# Mutating a minibinder against a sugar fermentation stimulation protein homolog

The target is a sugar fermentation stimulation protein homolog from Clostridium botulinum, possibly a single domain: MIFEKKTHIVEFVRRPNRFQGYVIIDGKEELVHVPNTGRCKEILIPGCRALIREENGQNRKTRFSLIGAYKGKNLINIDSQIPNKVVEEALINKKINGLEKYTKICREKTFGNSRFDFKLEDPLNNEYYLEVKGVTLEENGLCRFPDAPTERGTKHLLELIEVKNNNIGAGVLFLVQLENVKSFSPNDDTDPKFAAALKKAKSSGVDIFVYKCSVSENHIELSQSVELKL

The starting binder has 73 residues: QLAEGFEFLTEEQYRERFRELLRHLGDDREALRREFHEAFVEAGLIMPDYDSSLDDYFDDLFEEFLRERRRRR

The site on the target is built largely from loops and strands. It offers packing surfaces at P16, F19, Y22, L31 and H33, polar groups at T37, S80, Q81 and E108, and positive charges at R18, R60, K61 and R152.

Every structure and outcome here is computed, with no input from binding measurements. Each variant is made from the running best, initially the starting binder. Residues below belong to the binder unless marked as the target's.

## The N-terminal loop and the central loop

The first variant combines E7Y, R33E, L45Q and D49N, and is predicted to bind more loosely than the running best. Beforehand, E7 grazes target Q20 and K61, L45 grazes target H33, and R33 lies near the like charge of target R152. The variant cannot be placed reliably on the target, so contacts cannot identify the cause.

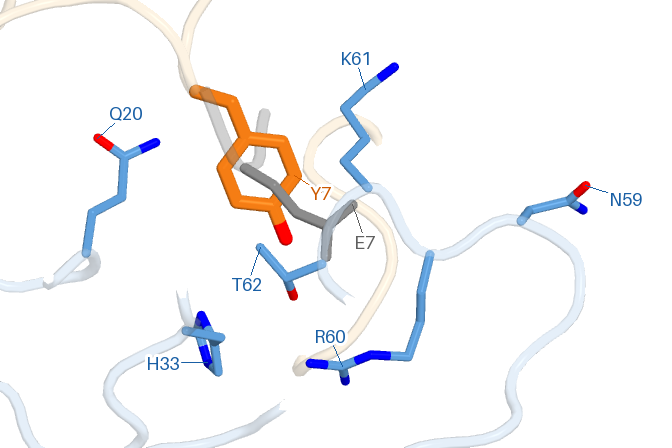
E7Y near target Q20, R60 and K61, with the old side chain gray, the new one orange and target residues blue. Only one of the repeated predictions is pictured each time, with dashes for its possible hydrogen bonds; the text goes by what most predictions agree on, which may be fewer bonds.

For F6Y with S53G, the predicted binding outlook is likely negative. F6 has no stable contact to lose, while S53, in the central loop between helices 2 and 3, makes a backbone hydrogen bond to target T37. The variant's binding position is uncertain, leaving the decline unexplained.

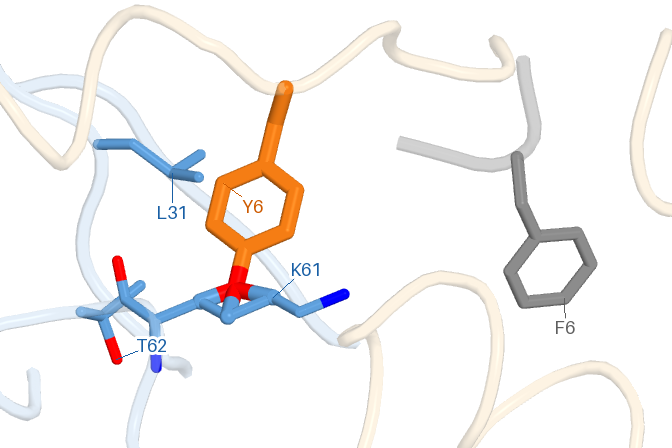
F6Y near target L31, K61 and T62, with the old binder laid onto the new pose.

With F8P and D51N, predicted binding stays put. The binder shifts, and position 8 trades packing against target L31 for target P16 and Y22. N51 loses the aspartate's hydrogen bond to target S80, while Q1 and A3 gain contacts. These gains and losses may cancel.

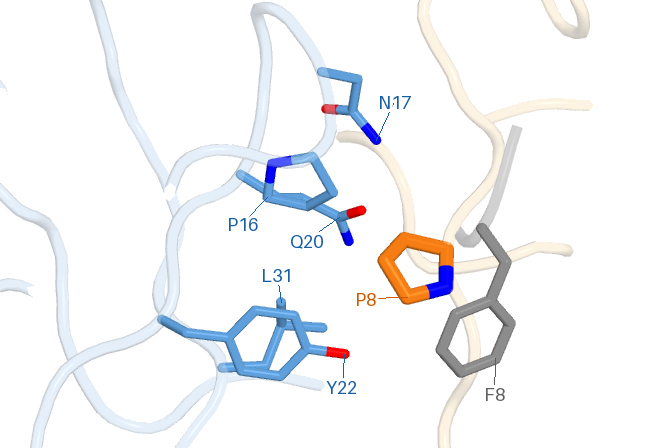
F8P near target P16, Y22 and L31, with the old binder superimposed on the new pose.

After R33H and S53G, modelled binding is on par with that of the running best. H33 removes a likely repulsion from target R152, but position 53 loses its hydrogen bond to target T37. As the binder shifts, E7 gains a salt bridge with target K61, and D51 lets go of target S80 and Q81.

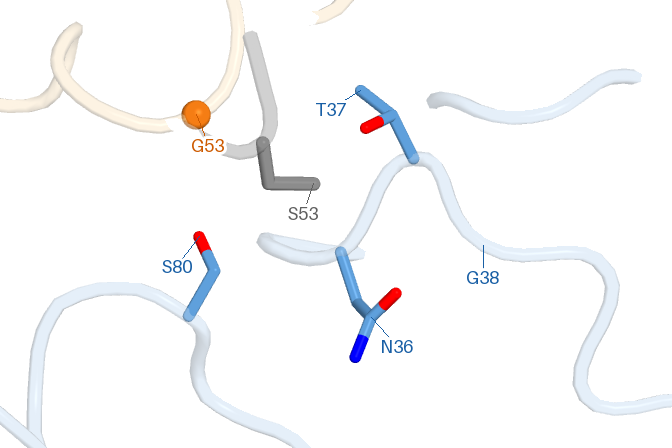
S53G beside target T37 and S80.

E38R, M47P, D51N and S53G are evaluated together, and the prediction is favorable. Where M47 has no lasting contact, P47 rests against target H33 and R60, and nearby Y50 gains packing with target H33, P35 and Q81. R38 makes no stable contact, and N51 and G53 only brush the surface. Proline restricts the backbone and may organize this loop, although no mutation is isolated. All four are carried forward.

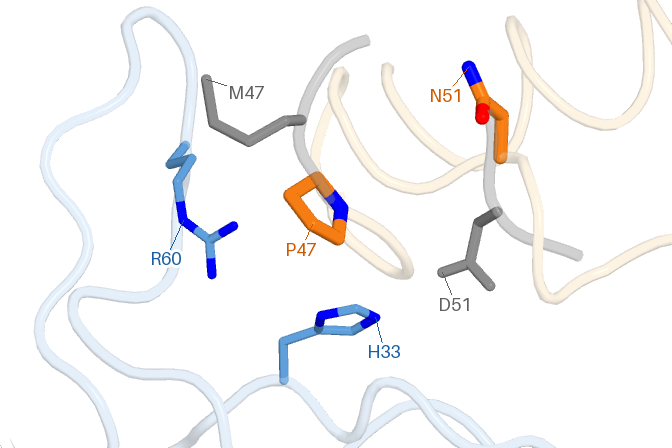
M47P and D51N with target H33 and R60, the old binder laid onto the new pose.

Once L45E and P47D are introduced, the binder is expected to become weaker. They put acids in place of a leucine that skims target F19 and H33 and the proline lying against target H33 and R60. Carboxylates are costly to shield from water, which may matter here, but no dependable pose emerges.

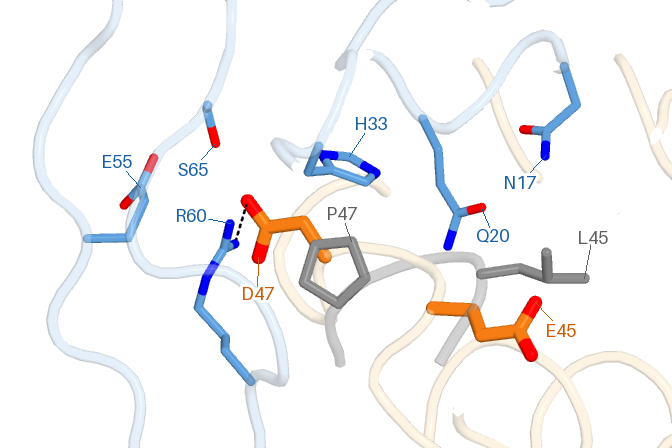
P47D and L45E near target Q20, H33 and R60.

The next variant carries L45Y and D49E, and is predicted to bind about as tightly as the running best. In a shifted pose, Y45 packs against target L31 and K61 and makes a backbone hydrogen bond to target T62. Position 49 exchanges its salt bridge with target R60 for a backbone hydrogen bond to target Q81, and approaches the like charge of target E55. Added packing may offset poorer charge pairing.

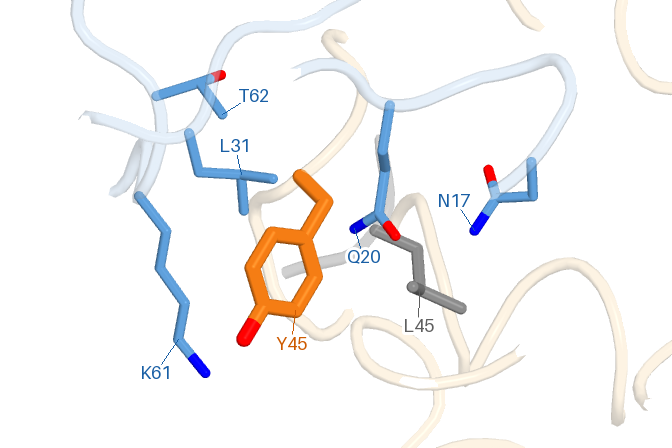
L45Y beside target L31, K61 and T62.

The computed outlook for F6Y with A31E is likely neutral. Y6 turns a glancing contact into packing with target K61 and T62 and a backbone hydrogen bond to target Q20, while E31 stays unengaged. Elsewhere, R29 and R33 approach target K155 and R115, and those like charges may cancel any benefit.

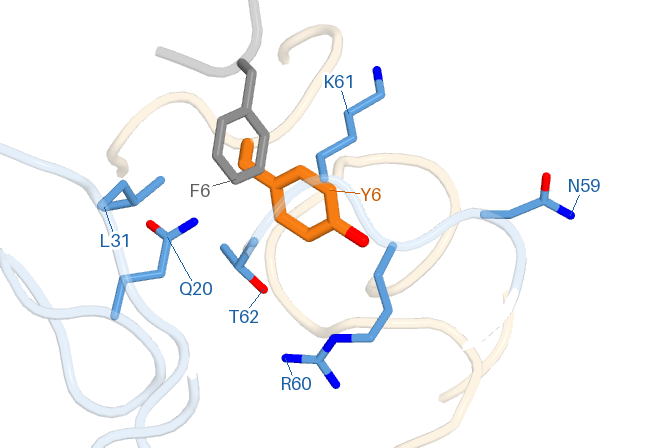
F6Y beside target Q20, K61 and T62.

With E42W and G53Y, predicted binding goes down. Position 42 only grazes target K61 either way. Y53 gains much that glycine lacks, hydrogen bonding to target H33 and packing against target P35, T37, S80 and Q81. However, Y50 loses target P35 and Y14 loses target F19, suggesting that new bulk can displace useful contacts.

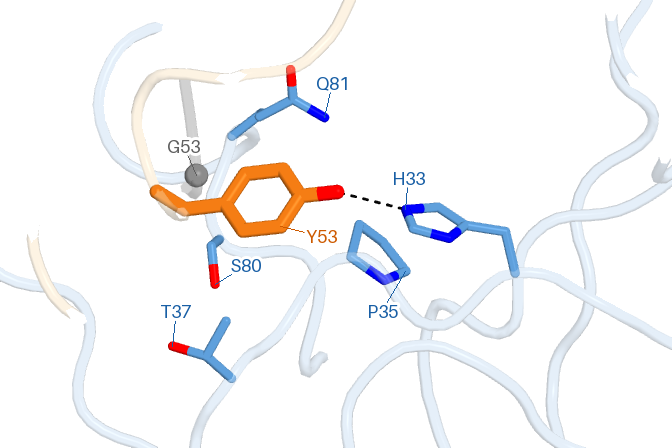
G53Y among target H33, P35, T37, S80 and Q81.

## Helix 3 and the patch around target Y22

After A31E and D59Q, predicted binding is far better than that of the running best. E31 has no stable contact, and Q59 replaces a salt bridge to target R152 with packing against it. N51 gains hydrogen bonds to target Q81 and E108, and F8 gains packing with target L31.

Exposed salt bridges often contribute little, since water competes for both partners, and giving this one up may let the binder settle differently. A31E also appears in a neutral variant, which hints at D59Q, but neither is tested alone. Both are carried forward.

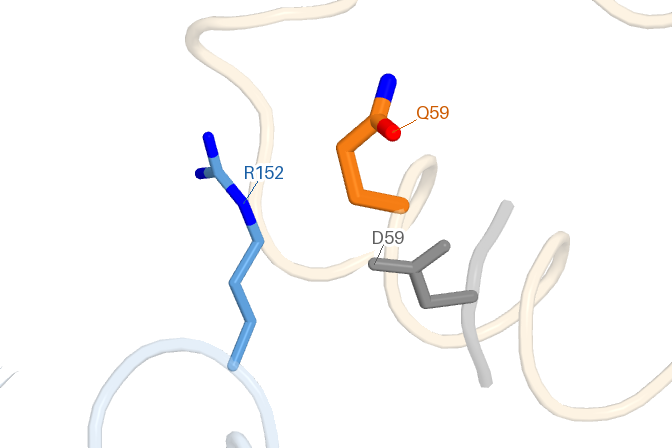
D59Q beside target R152.

F58W and Q59W are evaluated next, and the computed call is neutral. W59 lies against target R152 as glutamine does, while W58 loses a faint contact with target F19. The larger rings appear to add nothing, though the result suggests that position 59 tolerates quite different uncharged side chains.

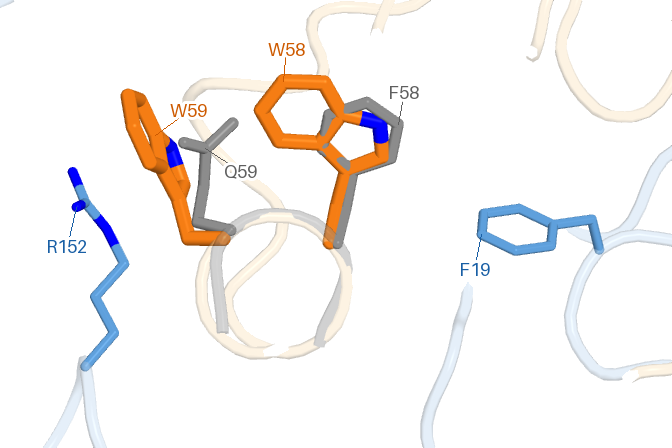
Q59W and F58W with target F19 and R152.

Once F8P and F65L are introduced, the binder is predicted to become tighter. P8 keeps the phenylalanine's packing with target Y22 and L31 and adds target P16, whereas in the earlier, neutral F8P variant it loses target L31. The compact ring may suit this nonpolar patch when it reaches all three. Position 65 stays off the interface, but D60 gains a hydrogen bond to target T150. Both mutations join the running best, their separate shares unknown.

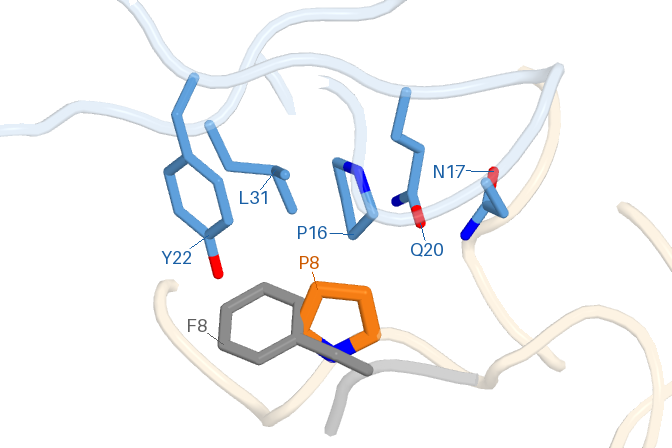
F8P against target P16, Y22 and L31.

## Around target F19, T37 and R152

The variant with Y14F and D55T is predicted to bind far more loosely than the running best. Y14, in helix 1, packs against target N17 and F19, yet F14, lacking only the hydroxyl, holds neither. T55 loses the aspartate's hydrogen bond to target T37, and P8 leaves its patch. Either mutation could be responsible.

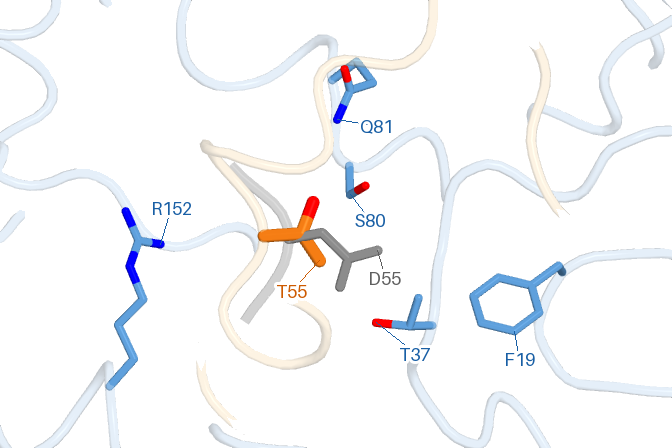
D55T near target T37, S80, Q81 and R152.

For D60Y with R67F, the predicted outlook is strongly negative. D60 hydrogen bonds to target T150 and the backbone of target E151 and R152, a job suited to a small carboxylate, while R67 forms a salt bridge with target E151. In the shifted complex, Y60 lies against target R18 and T37, and F67 merely packs against target E151. Aromatic packing seems a poor substitute for those polar bonds.

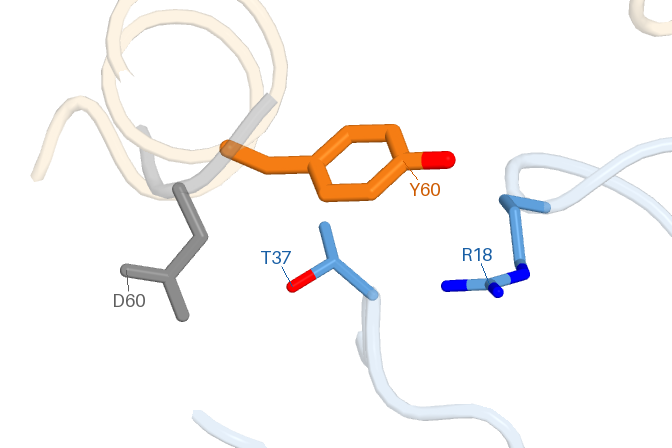
D60Y with target R18 and T37, the old binder laid onto the new pose.

With N51S and G53Y, modelled binding drops sharply. The shorter S51 loses the hydrogen bonds to target Q81 and E108. Y53 engages target S80 and Q81 but gives up the backbone hydrogen bond that G53 now makes to target R152. The binder shifts, and D55 loses its bond to target T37. Both variants containing G53Y fare worse, suggesting that bulk is unwelcome there.

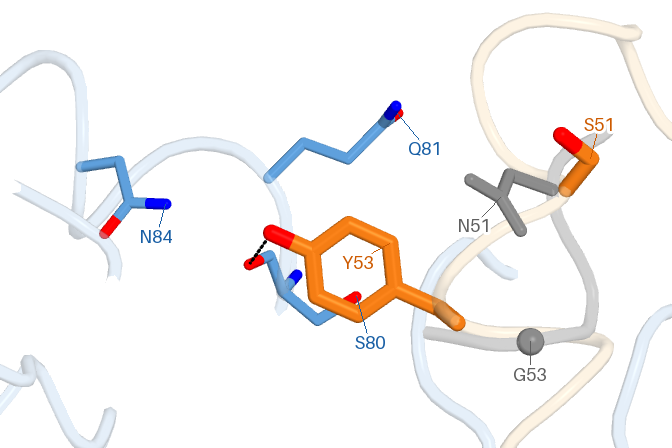
G53Y and N51S near target S80, Q81 and N84, with the old binder superimposed on the new pose.

## Around target R18, Q20 and H33

After F6Y and V41I, binding is expected to be better than that of the running best. F6 only grazes target K61, whereas Y6 hydrogen bonds to target Q20 and packs against target L31, a pairing that suits a ring with a hydroxyl. I41 gains just a light touch on target K61, but L45 and I46 now engage target H33. Earlier variants containing F6Y bring no gain, so the benefit may depend on V41I or other accumulated changes. Both mutations are kept.

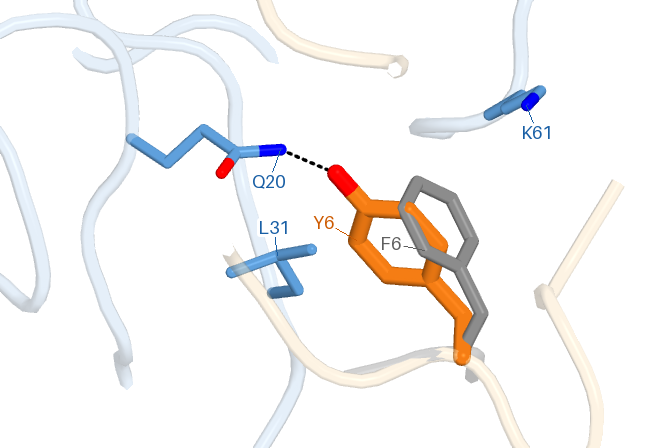
F6Y beside target Q20, L31 and K61.

P8F and N51D, which restore two starting residues, receive an unfavorable prediction. F8 retains target P16 and Y22 but loses target L31. D51 keeps the backbone bond to target Q81, but sets a negative charge beside target E108 where the amide offers a hydrogen bond. That repulsion plausibly contributes, as may the loss of the bond from Y6 to target Q20.

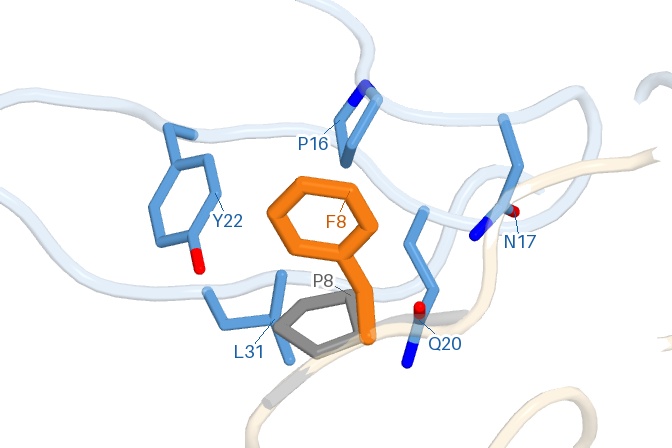
P8F near target P16, Y22 and L31.

Once E11Y and Y50T are introduced, the binder is predicted to become much weaker. Y11 cannot form the glutamate's salt bridge with target R18. T50 only skims target H33, where the tyrosine spans target H33, P35 and Q81. An earlier variant improves despite losing the same salt bridge, so the missing ring may matter more, though the two are not separated.

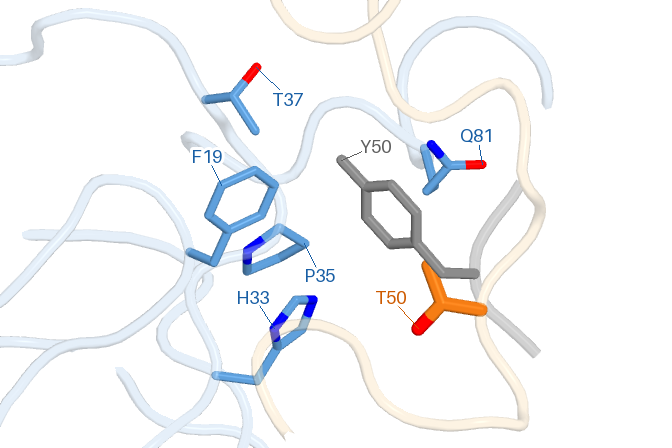
Y50T near target H33, P35 and Q81.

The variant combining L2H, E11Q, G53E and D55L is predicted to bind far more loosely than the running best. Q11 still hydrogen bonds to target R18, without the charge pairing, and H2 loses a marginal contact. E53 loses the backbone bond to target R152, and nonpolar L55 loses the bond to target T37. The binder adopts a different pose, so individual effects are hard to assign.

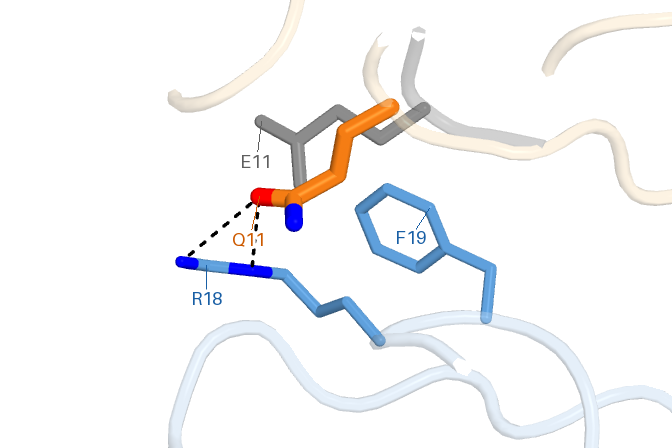
E11Q with target R18 and F19, the old binder laid onto the new pose.

## The whole interface

The overall best design carries F6Y, F8P, A31E, E38R, V41I, M47P, D51N, S53G, D59Q and F65L. It is predicted to bind far better than the starting binder, and its interface is modelled with confidence.

Its sequence is: QLAEGYEPLTEEQYRERFRELLRHLGDDREELRREFHRAFIEAGLIPPDYNSGLDDYFQDLFEELLRERRRRR

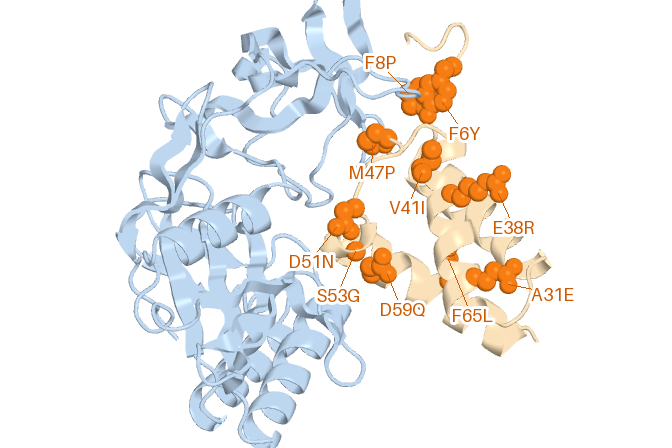
The final complex, with the target pale blue, the binder pale orange and side chains that differ from the start as orange spheres.

Because the mutations come in groups, preferences at single positions remain inferences. Near the binder's N-terminus, the predictions favor a hydrogen-bonding aromatic, Y6, beside target Q20 and L31, and a compact ring, P8, against target P16, Y22 and L31. Y14, F40, L45, I46 and Y57 supply aromatic and aliphatic packing around target F19, while E11 pairs with target R18.

In the central loop, they favor the rings of P47 and Y50 against target H33, an acid at 49 near target R60, and a neutral amide at 51 facing target E108. Glycine at 53 and aspartate at 55 provide hydrogen bonds to target R152 and T37. In helix 3, they favor an uncharged residue at 59, with D56 pairing with target K133 and R152, D60 bonding to the target loop from T150 to R152, and R67 pairing with target E151.

The predictions argue against acids at 45, 47 and 51, large side chains at 53, trimming Y14 or Y50, and replacing the polar bonds of D55, D60 and R67 with nonpolar bulk. They favor added contacts mainly when the existing packing and hydrogen bonds largely stay in place.